Designing a minibinder for a CULT domain

A tryptophan in a loop, gathered with two more tryptophans and a phenylalanine, marks the binding site of this CULT domain-containing protein from Gammaproteobacteria. The starting design, a helical minibinder of 93 residues, sets a proline against these rings.

Target sequence: MDYLDKKPPSPPPDTVERWLPDLADPLTDTQAGPEVIDGEPQVRCRACLNQLTSSSELIPVEGVCQHFFTNPEGIGFDLQTYLRVPGVELGGSPTEYFSWFPGFAWQHAFCRRCHGQMGWYFSCDGEAGFFGLITDRLLLD

Starting binder: QEKSFRERFDEVEERLLEALREKGAERFAKILKDNADEILEELEFDEDEERLAFIFLSQFFGPMEIESEEDILRKLKEDDDYFAAFVERLARQ

Co-folded model of the target and the binder:
């Protein structure tokens, strides 16, 4: 009955140990909102074409830049992980409920222009945060 | 004069948390389950604020697609385990 007692099984421990985030301070940069582009392919909101970030911000998390997760309802999400995404705003207080990255809280991330959901921001005290953007909501050019 | 998306979201959260504290977790959850409009109308939320309210409430169920506001309410009505979990999570606020 209590969903707190029925958490998904933890991923294998070796996936967490293989990656340490860059310790730059991306949180303040990811809240800025202006365009990040300088000659790199752009990553835009598919719905409104707002620039979200550039391909140079793509980073590996746990060794890979692309992740597939399911939420507690069985809905699958294909994510690309980015260090900075100035084109989004965060919503909600950070929460660890059913986080896909152990030890990281998450917040919803919304396009600054149209406020469509783009993915989530994952944060952990003392470590650099990162974004998981829902791939099929992006336009990659 | 015009409030940012983040400022409006923070205000909606604060008002929901105030209603939660006033009613208590079980009563707040039961009103949402039985008649969510009662809380939304009491707080005088417009359509945009209702969306932000459900974004906040969705966090109690894990990462999810926000466009599924009706799914949250449906699950509260149809699944006693979801309702009980929601009550427990609200009580921790």
């Amino acid at each position: 009955m209590d969903y707190l007692d029925k958490k998904p099984p933890s991923p294998p421990p070796d996936t967490v140990e293989r990656w340490l985030p860059d310790l730059a301070d991306p949180l303040t940069d990811t809240q800025a909102g202006p365009e990040v582009i300088d000659g790199e392919p752009q990553v835009r909101c598919r719905a409104c074409l707002n620039q979200l970030t550039s391909s140079s911000e793509l980073i590996p998390v746990e060794g890979v830049c692309q992740h597939f997760f399911t939420n507690p309802e069985g809905i699958g999400f294909d994510l690309q992980t980015y260090l900075r995404v100035p084109g989004v705003e965060l919503g909600g207080s950070p929460t660890e409920y059913f986080s896909w990255f152990p030890g990281f809280a998450w917040q919803h991330a919304f396009c600054r222009r149209c406020h469509g959901q783009m993915g989530w921001y994952f944060s952990c005290d003392g470590e650099a945060g990162f974004f998981g953007l829902i791939t099929d909501r992006l336009l990659l050019d | 004069q015009e409030k940012s998306f983040r400022e409006r979201f923070d205000e909606v959260e604060e008002r929901l948390l105030e209603a939660l504290r006033e009613k208590g977790a079980e009563r707040f959850a039961k009103i949402l389950k039985d008649n969510a409009d009662e809380i939304l109308e009491e707080l005088e939320f417009d359509e945009d604020e209702e969306r932000l309210a459900f974004i906040f409430l969705s966090q109690f169920f894990g990462p999810m697609e926000i466009e599924s506001e009706e799914d949250i309410l449906r699950k509260l009505k149809e699944d006693d385990d979801y309702f009980a979990a929601f009550v427990e999570r609200l009580a921790r606020q």

Every structure and binding effect described here is computed, not measured. Each candidate mutates the working design, the best binder so far, and replaces it only by ranking higher. Residues belong to the binder unless marked as the target's.

1. Problem: What do p.Arg6Tyr in helix 1 and p.Phe60Ser in helix 4 do? Solution: The candidate ranks far lower, with no reliable pose. Arg6 only grazes the target around Glu89, while Phe60 rests on target Tyr97. Losing the charge or the ring could be responsible.

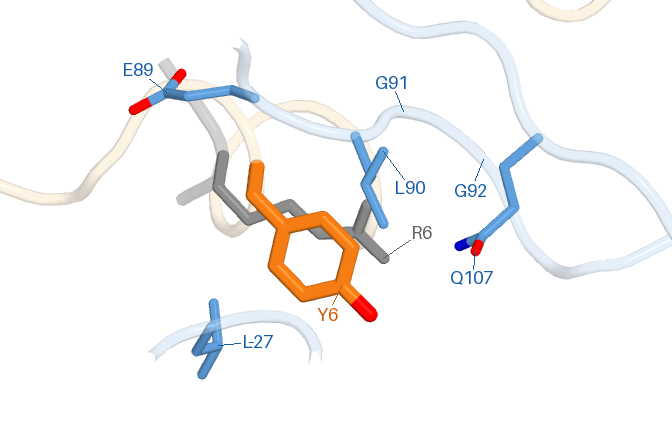
The mutation p.Arg6Tyr near target Glu89 and Leu90, with the old side chain gray, the new one orange and target residues blue. The close-ups each come from a single predicted structure, whose polar contacts are dashed; the text follows the consensus of the predictions, so the two can differ.

2. Problem: How do the loop mutations p.Glu65Phe and p.Ile66Pro fare? Solution: Predicted affinity decreases sharply, and the binder's placement becomes uncertain. Phenylalanine cannot keep Glu65's salt bridge to target Arg137. Proline lacks an amide hydrogen, which may break the backbone hydrogen bond between position 66 and target Gln117.

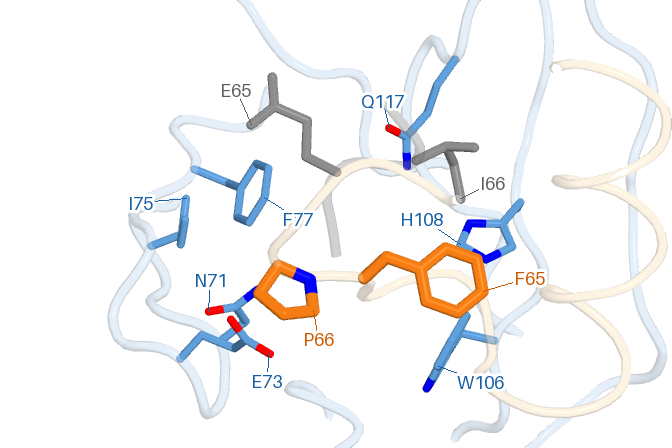
Both p.Ile66Pro and p.Glu65Phe, overlaid on the earlier pose near target Phe77, His108 and Gln117.

3. Problem: What follows from p.Pro63Gly in the loop and p.Tyr82Phe in helix 6? Solution: A large predicted loss, without a dependable pose. Pro63 nestles against target Phe98, Trp100, Trp106 and Trp120, whereas Tyr82 only brushes the surface. Glycine would vacate that aromatic pocket and loosen the loop, making it the likelier cause.

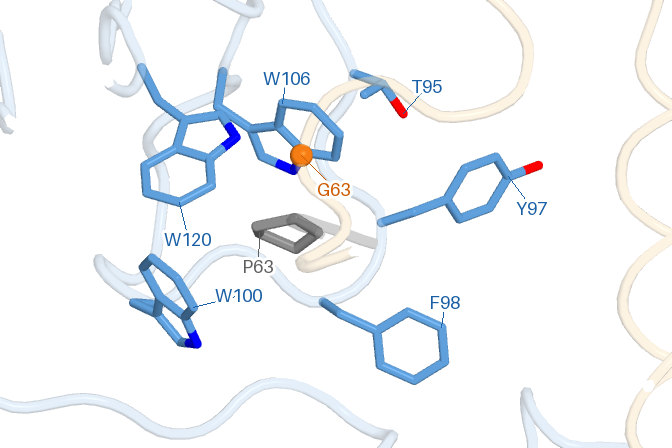
The mutation p.Pro63Gly on the earlier pose, among target Trp100, Trp106 and Trp120.

4. Problem: What if p.Tyr82Phe comes with p.Glu13Ile in helix 1 and p.Glu88Asp in helix 6? Solution: This candidate ranks lower, and its pose is unresolved. Isoleucine cannot reproduce Glu13's hydrogen bond to the backbone of target Ser93, and Glu88 has no steady contact to lose. The individual effects remain unseparated.

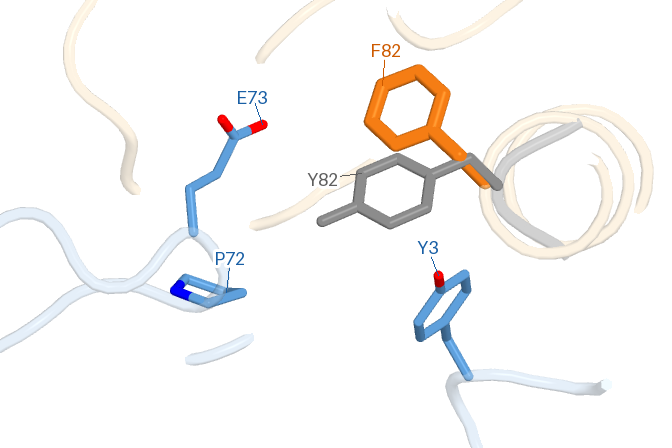
The mutation p.Tyr82Phe on the earlier pose, beside target Tyr3, Pro72 and Glu73.

5. Problem: How does p.Arg51Phe in helix 4 combine with p.Glu65Asp in the loop? Solution: The candidate is predicted to bind more tightly and becomes the working design. The shorter Asp65 keeps both the contact with target Phe77 and the salt bridge to target Arg137. Phe51 gives up a hydrogen bond to the backbone of target His115 and just reaches target Phe110. Elsewhere some packing is lost, but Tyr82 and Arg89 gain hydrogen bonds to target Glu73 and Tyr97 respectively, suggesting that the binder settles differently.

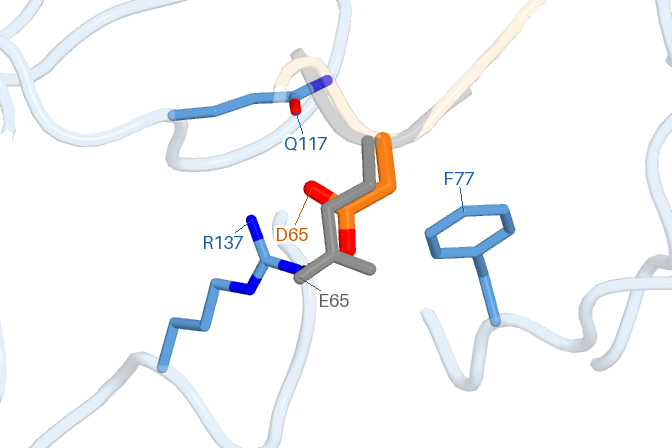
The mutation p.Glu65Asp near target Phe77 and Arg137, with the old binder laid onto the new pose.

6. Problem: What does p.Phe9Tyr do in helix 1? Solution: It is strongly disfavored by the calculation, which finds no convincing pose. Phe9 lies against target Gly91 and Gly92, and the added hydroxyl may lack room in these surroundings.

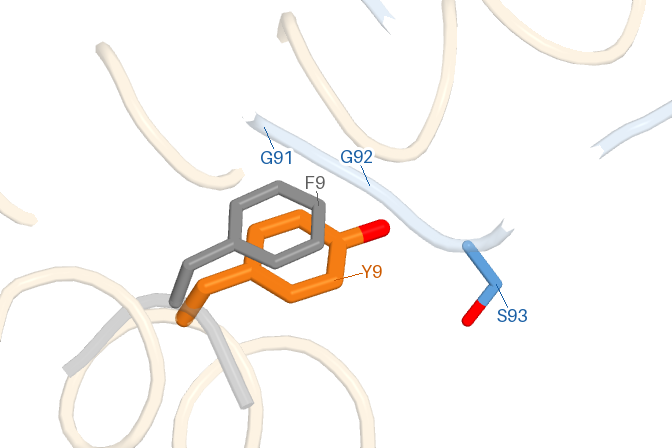
The mutation p.Phe9Tyr beside target Gly91, Gly92 and Ser93.

7. Problem: What about p.Ser4Ile and p.Arg6Met, near the amino terminus? Solution: Predicted affinity decreases steeply, leaving no trustworthy pose. Ser4 makes no lasting contact, but Arg6 in the working design hydrogen bonds to the backbone of target Leu90 and Gly92. Methionine's side chain cannot donate those bonds, a plausible cost.

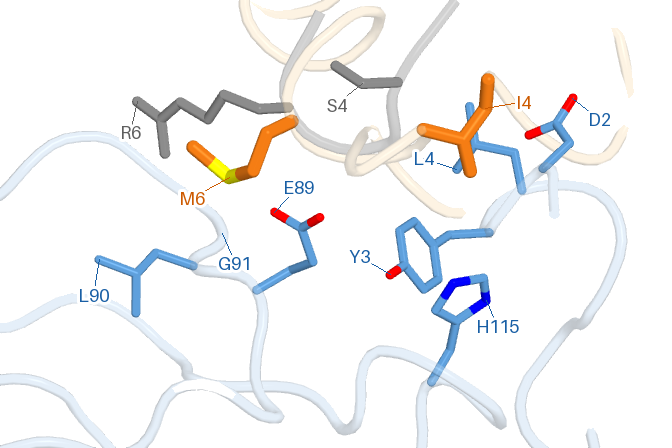
Both p.Arg6Met and p.Ser4Ile on the earlier pose, near target Tyr3, Glu89 and Leu90.

8. Problem: How does the loop respond to p.Met64Ser? Solution: The candidate is predicted to bind more weakly. The backbone hydrogen bond to target Gln117 survives, but Ser58 loses its hydrogen bond to target His108, and Gln59 and Ile66 lose some packing. The effect therefore seems indirect.

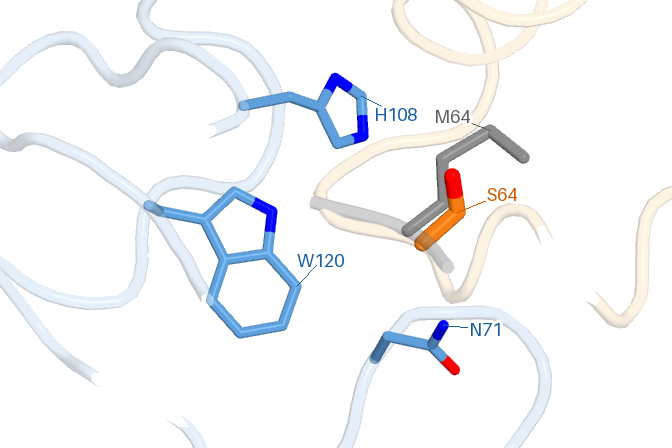
The mutation p.Met64Ser with target Asn71, His108 and Trp120.

9. Problem: What happens with p.Gly62Tyr and p.Asp65Asn in the same loop? Solution: The pair ranks far lower, and the binder cannot be placed reliably. Tyrosine may crowd the spot where Gly62 skims target Pro72 and Phe98, while asparagine removes the charge that pairs with target Arg137.

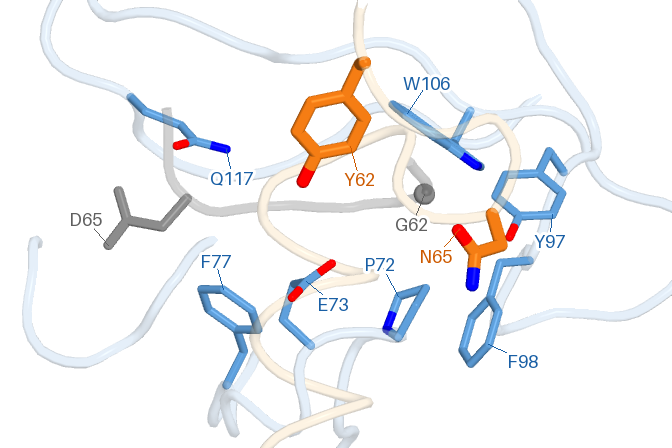
Both p.Gly62Tyr and p.Asp65Asn on the earlier pose, near target Pro72, Phe77 and Phe98.

10. Problem: What comes of p.Ile55Ala and p.Phe61Ile in helix 4? Solution: A predicted gain, so both carry forward. Ile55 leans on target Gly91 and Phe110, whereas Ala55 makes a backbone hydrogen bond to target His108. Position 61 stays in light contact. Phe51 now packs against target Phe110 and Met64 against target Glu73, although Glu13's hydrogen bond and a Lys75 salt bridge disappear. Smaller side chains may let the helix sit more snugly.

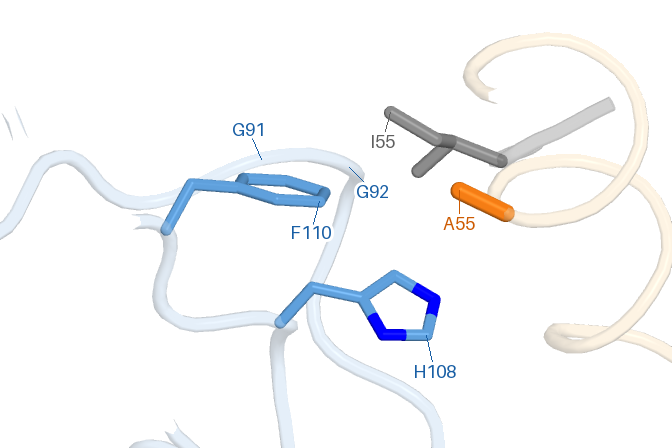
The mutation p.Ile55Ala beside target Gly91, His108 and Phe110.

11. Problem: How does p.Phe9Tyr fare in this working design? Solution: Predicted affinity increases, and the mutation is kept. Tyr9 retains the contacts with target Gly91 and Gly92 and adds target Phe110, while Gln59 trades other contacts for target Trp106. Only positions 55 and 61 distinguish this from candidate 6. Since Ile55 occupied the same patch, its replacement probably makes room for tyrosine.

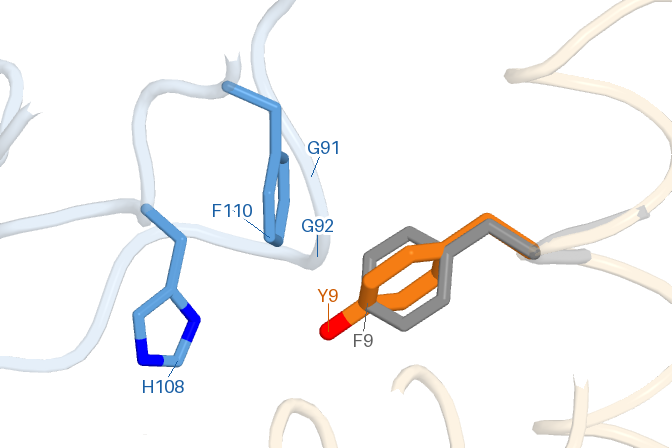
The mutation p.Phe9Tyr with target Gly91, Gly92, His108 and Phe110.

12. Problem: What is the effect of p.Phe5Met in helix 1 and p.Phe60Glu in helix 4? Solution: The calculation strongly disfavors them and yields no clear pose. Phe5 covers target Glu89, Phe110 and His115, which flexible methionine may do poorly. Glu60 also introduces a charge where a ring lightly touched target Tyr97.

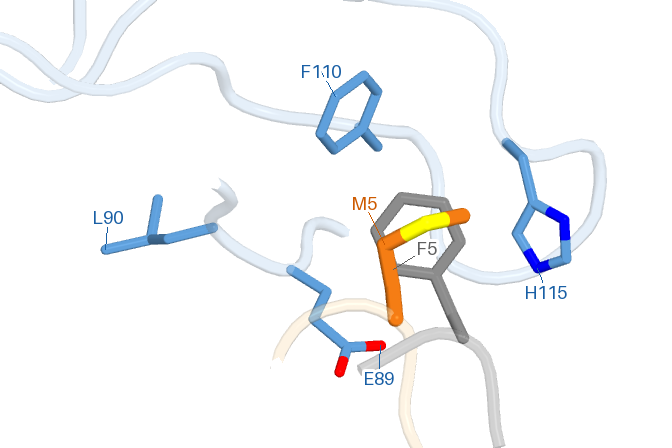
The mutation p.Phe5Met near target Glu89, Phe110 and His115.

13. Problem: Where do p.Tyr9Phe and p.Asp65Phe leave the binder? Solution: It ranks far lower, with its pose in doubt. The first mutation undoes candidate 11, and the second removes the acid facing target Arg137. Both may contribute.

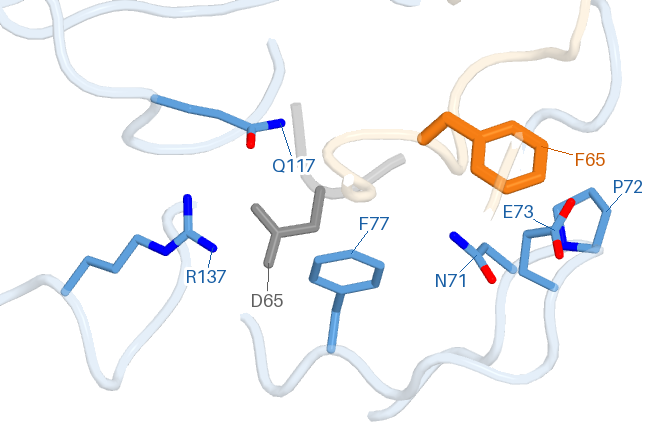
The mutation p.Asp65Phe on the earlier pose, near target Phe77, Gln117 and Arg137.

14. Problem: What do p.Met64Ser and p.Glu67Asp in the loop do alongside p.Glu69Pro in helix 5? Solution: The candidate is predicted to bind much more tightly, and all three join the working design. Ser64 keeps the backbone bond to target Gln117 and hydrogen bonds to target Glu73. Asp67 forms a salt bridge with target Arg137, which Glu67 scarcely touched. Pro69 has no stable target contact, but may steady the start of its helix.

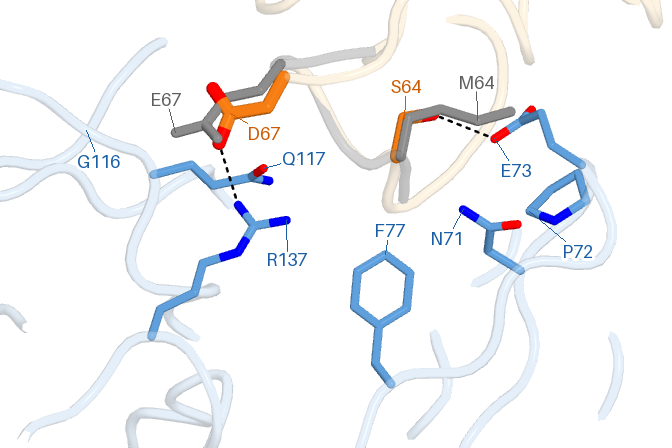
Both p.Met64Ser and p.Glu67Asp with target Glu73, Gln117 and Arg137.

15. Problem: How do p.Tyr9Phe, p.Ala55Met and p.Asp65Gln perform together? Solution: They bring a large predicted loss. Phe9 loses touch with target Phe110, and Met55 packs against target Gly91, His108 and Phe110 without alanine's backbone bond. Gln65 offers target Arg137 a neutral hydrogen bond in place of a salt bridge. The extra packing apparently cannot compensate.

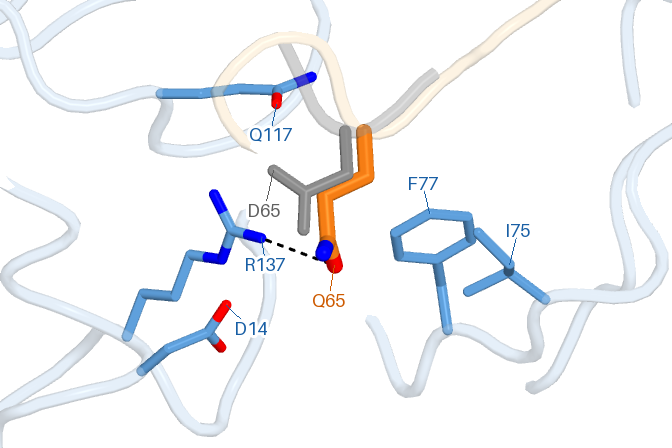
The mutation p.Asp65Gln near target Phe77 and Arg137, with the old binder laid onto the new pose.

16. Problem: What does p.Ser64Met do alone? Solution: Predicted affinity decreases, so serine stays. Methionine keeps the backbone bond to target Gln117 but loses the hydrogen bond to target Glu73, and Asp67's salt bridge goes too. Set against candidate 8, this suggests that serine's advantage depends on the mutations acquired since, perhaps Asp67.

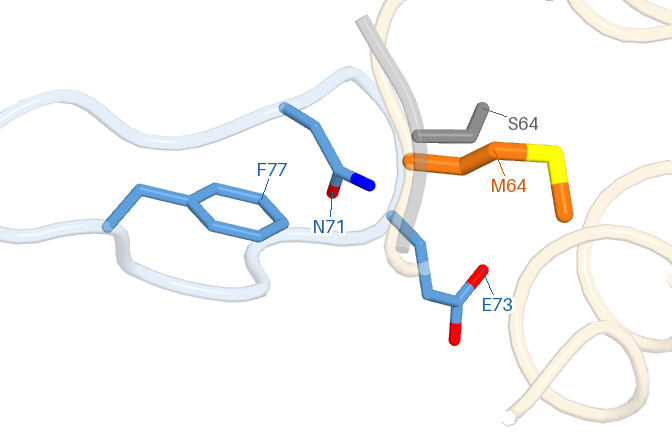
The mutation p.Ser64Met beside target Asn71, Glu73 and Phe77.

Candidate 14 is the best overall, ranking far above the start with a confidently predicted interface. It carries p.Phe9Tyr, p.Arg51Phe, p.Ile55Ala, p.Phe61Ile, p.Met64Ser, p.Glu65Asp, p.Glu67Asp and p.Glu69Pro.

Final binder: QEKSFRERYDEVEERLLEALREKGAERFAKILKDNADEILEELEFDEDEEFLAFAFLSQFIGPSDIDSPEDILRKLKEDDDYFAAFVERLARQ

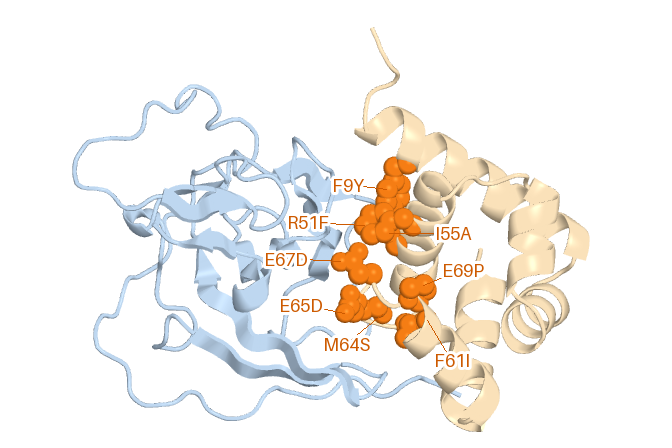
The whole final complex, with the target pale blue, the binder pale orange and side chains that differ from the start as orange spheres.

The predictions favor a binder loop that places Pro63 in the target's tryptophan pocket, Ile66 against target His108 and Phe110, and short acids at 65 and 67 beside target Arg137. In that setting, a small hydrogen-bonding side chain at 64 suits target Glu73. Around target Gly91 and Phe110, they favor aromatic rings at 5, 9 and 51 with a small residue at 55. Tyrosine at 9 is preferred only once helix 4 is trimmed.

The calculations argue against removing the acid at 65, replacing Pro63, adding bulk at 62, putting proline at 66, or giving up Phe5, Arg6 or Phe60, although each warning rests on combined mutations. Positions 9 and 64 add one more: avoid judging a side chain apart from its neighbors.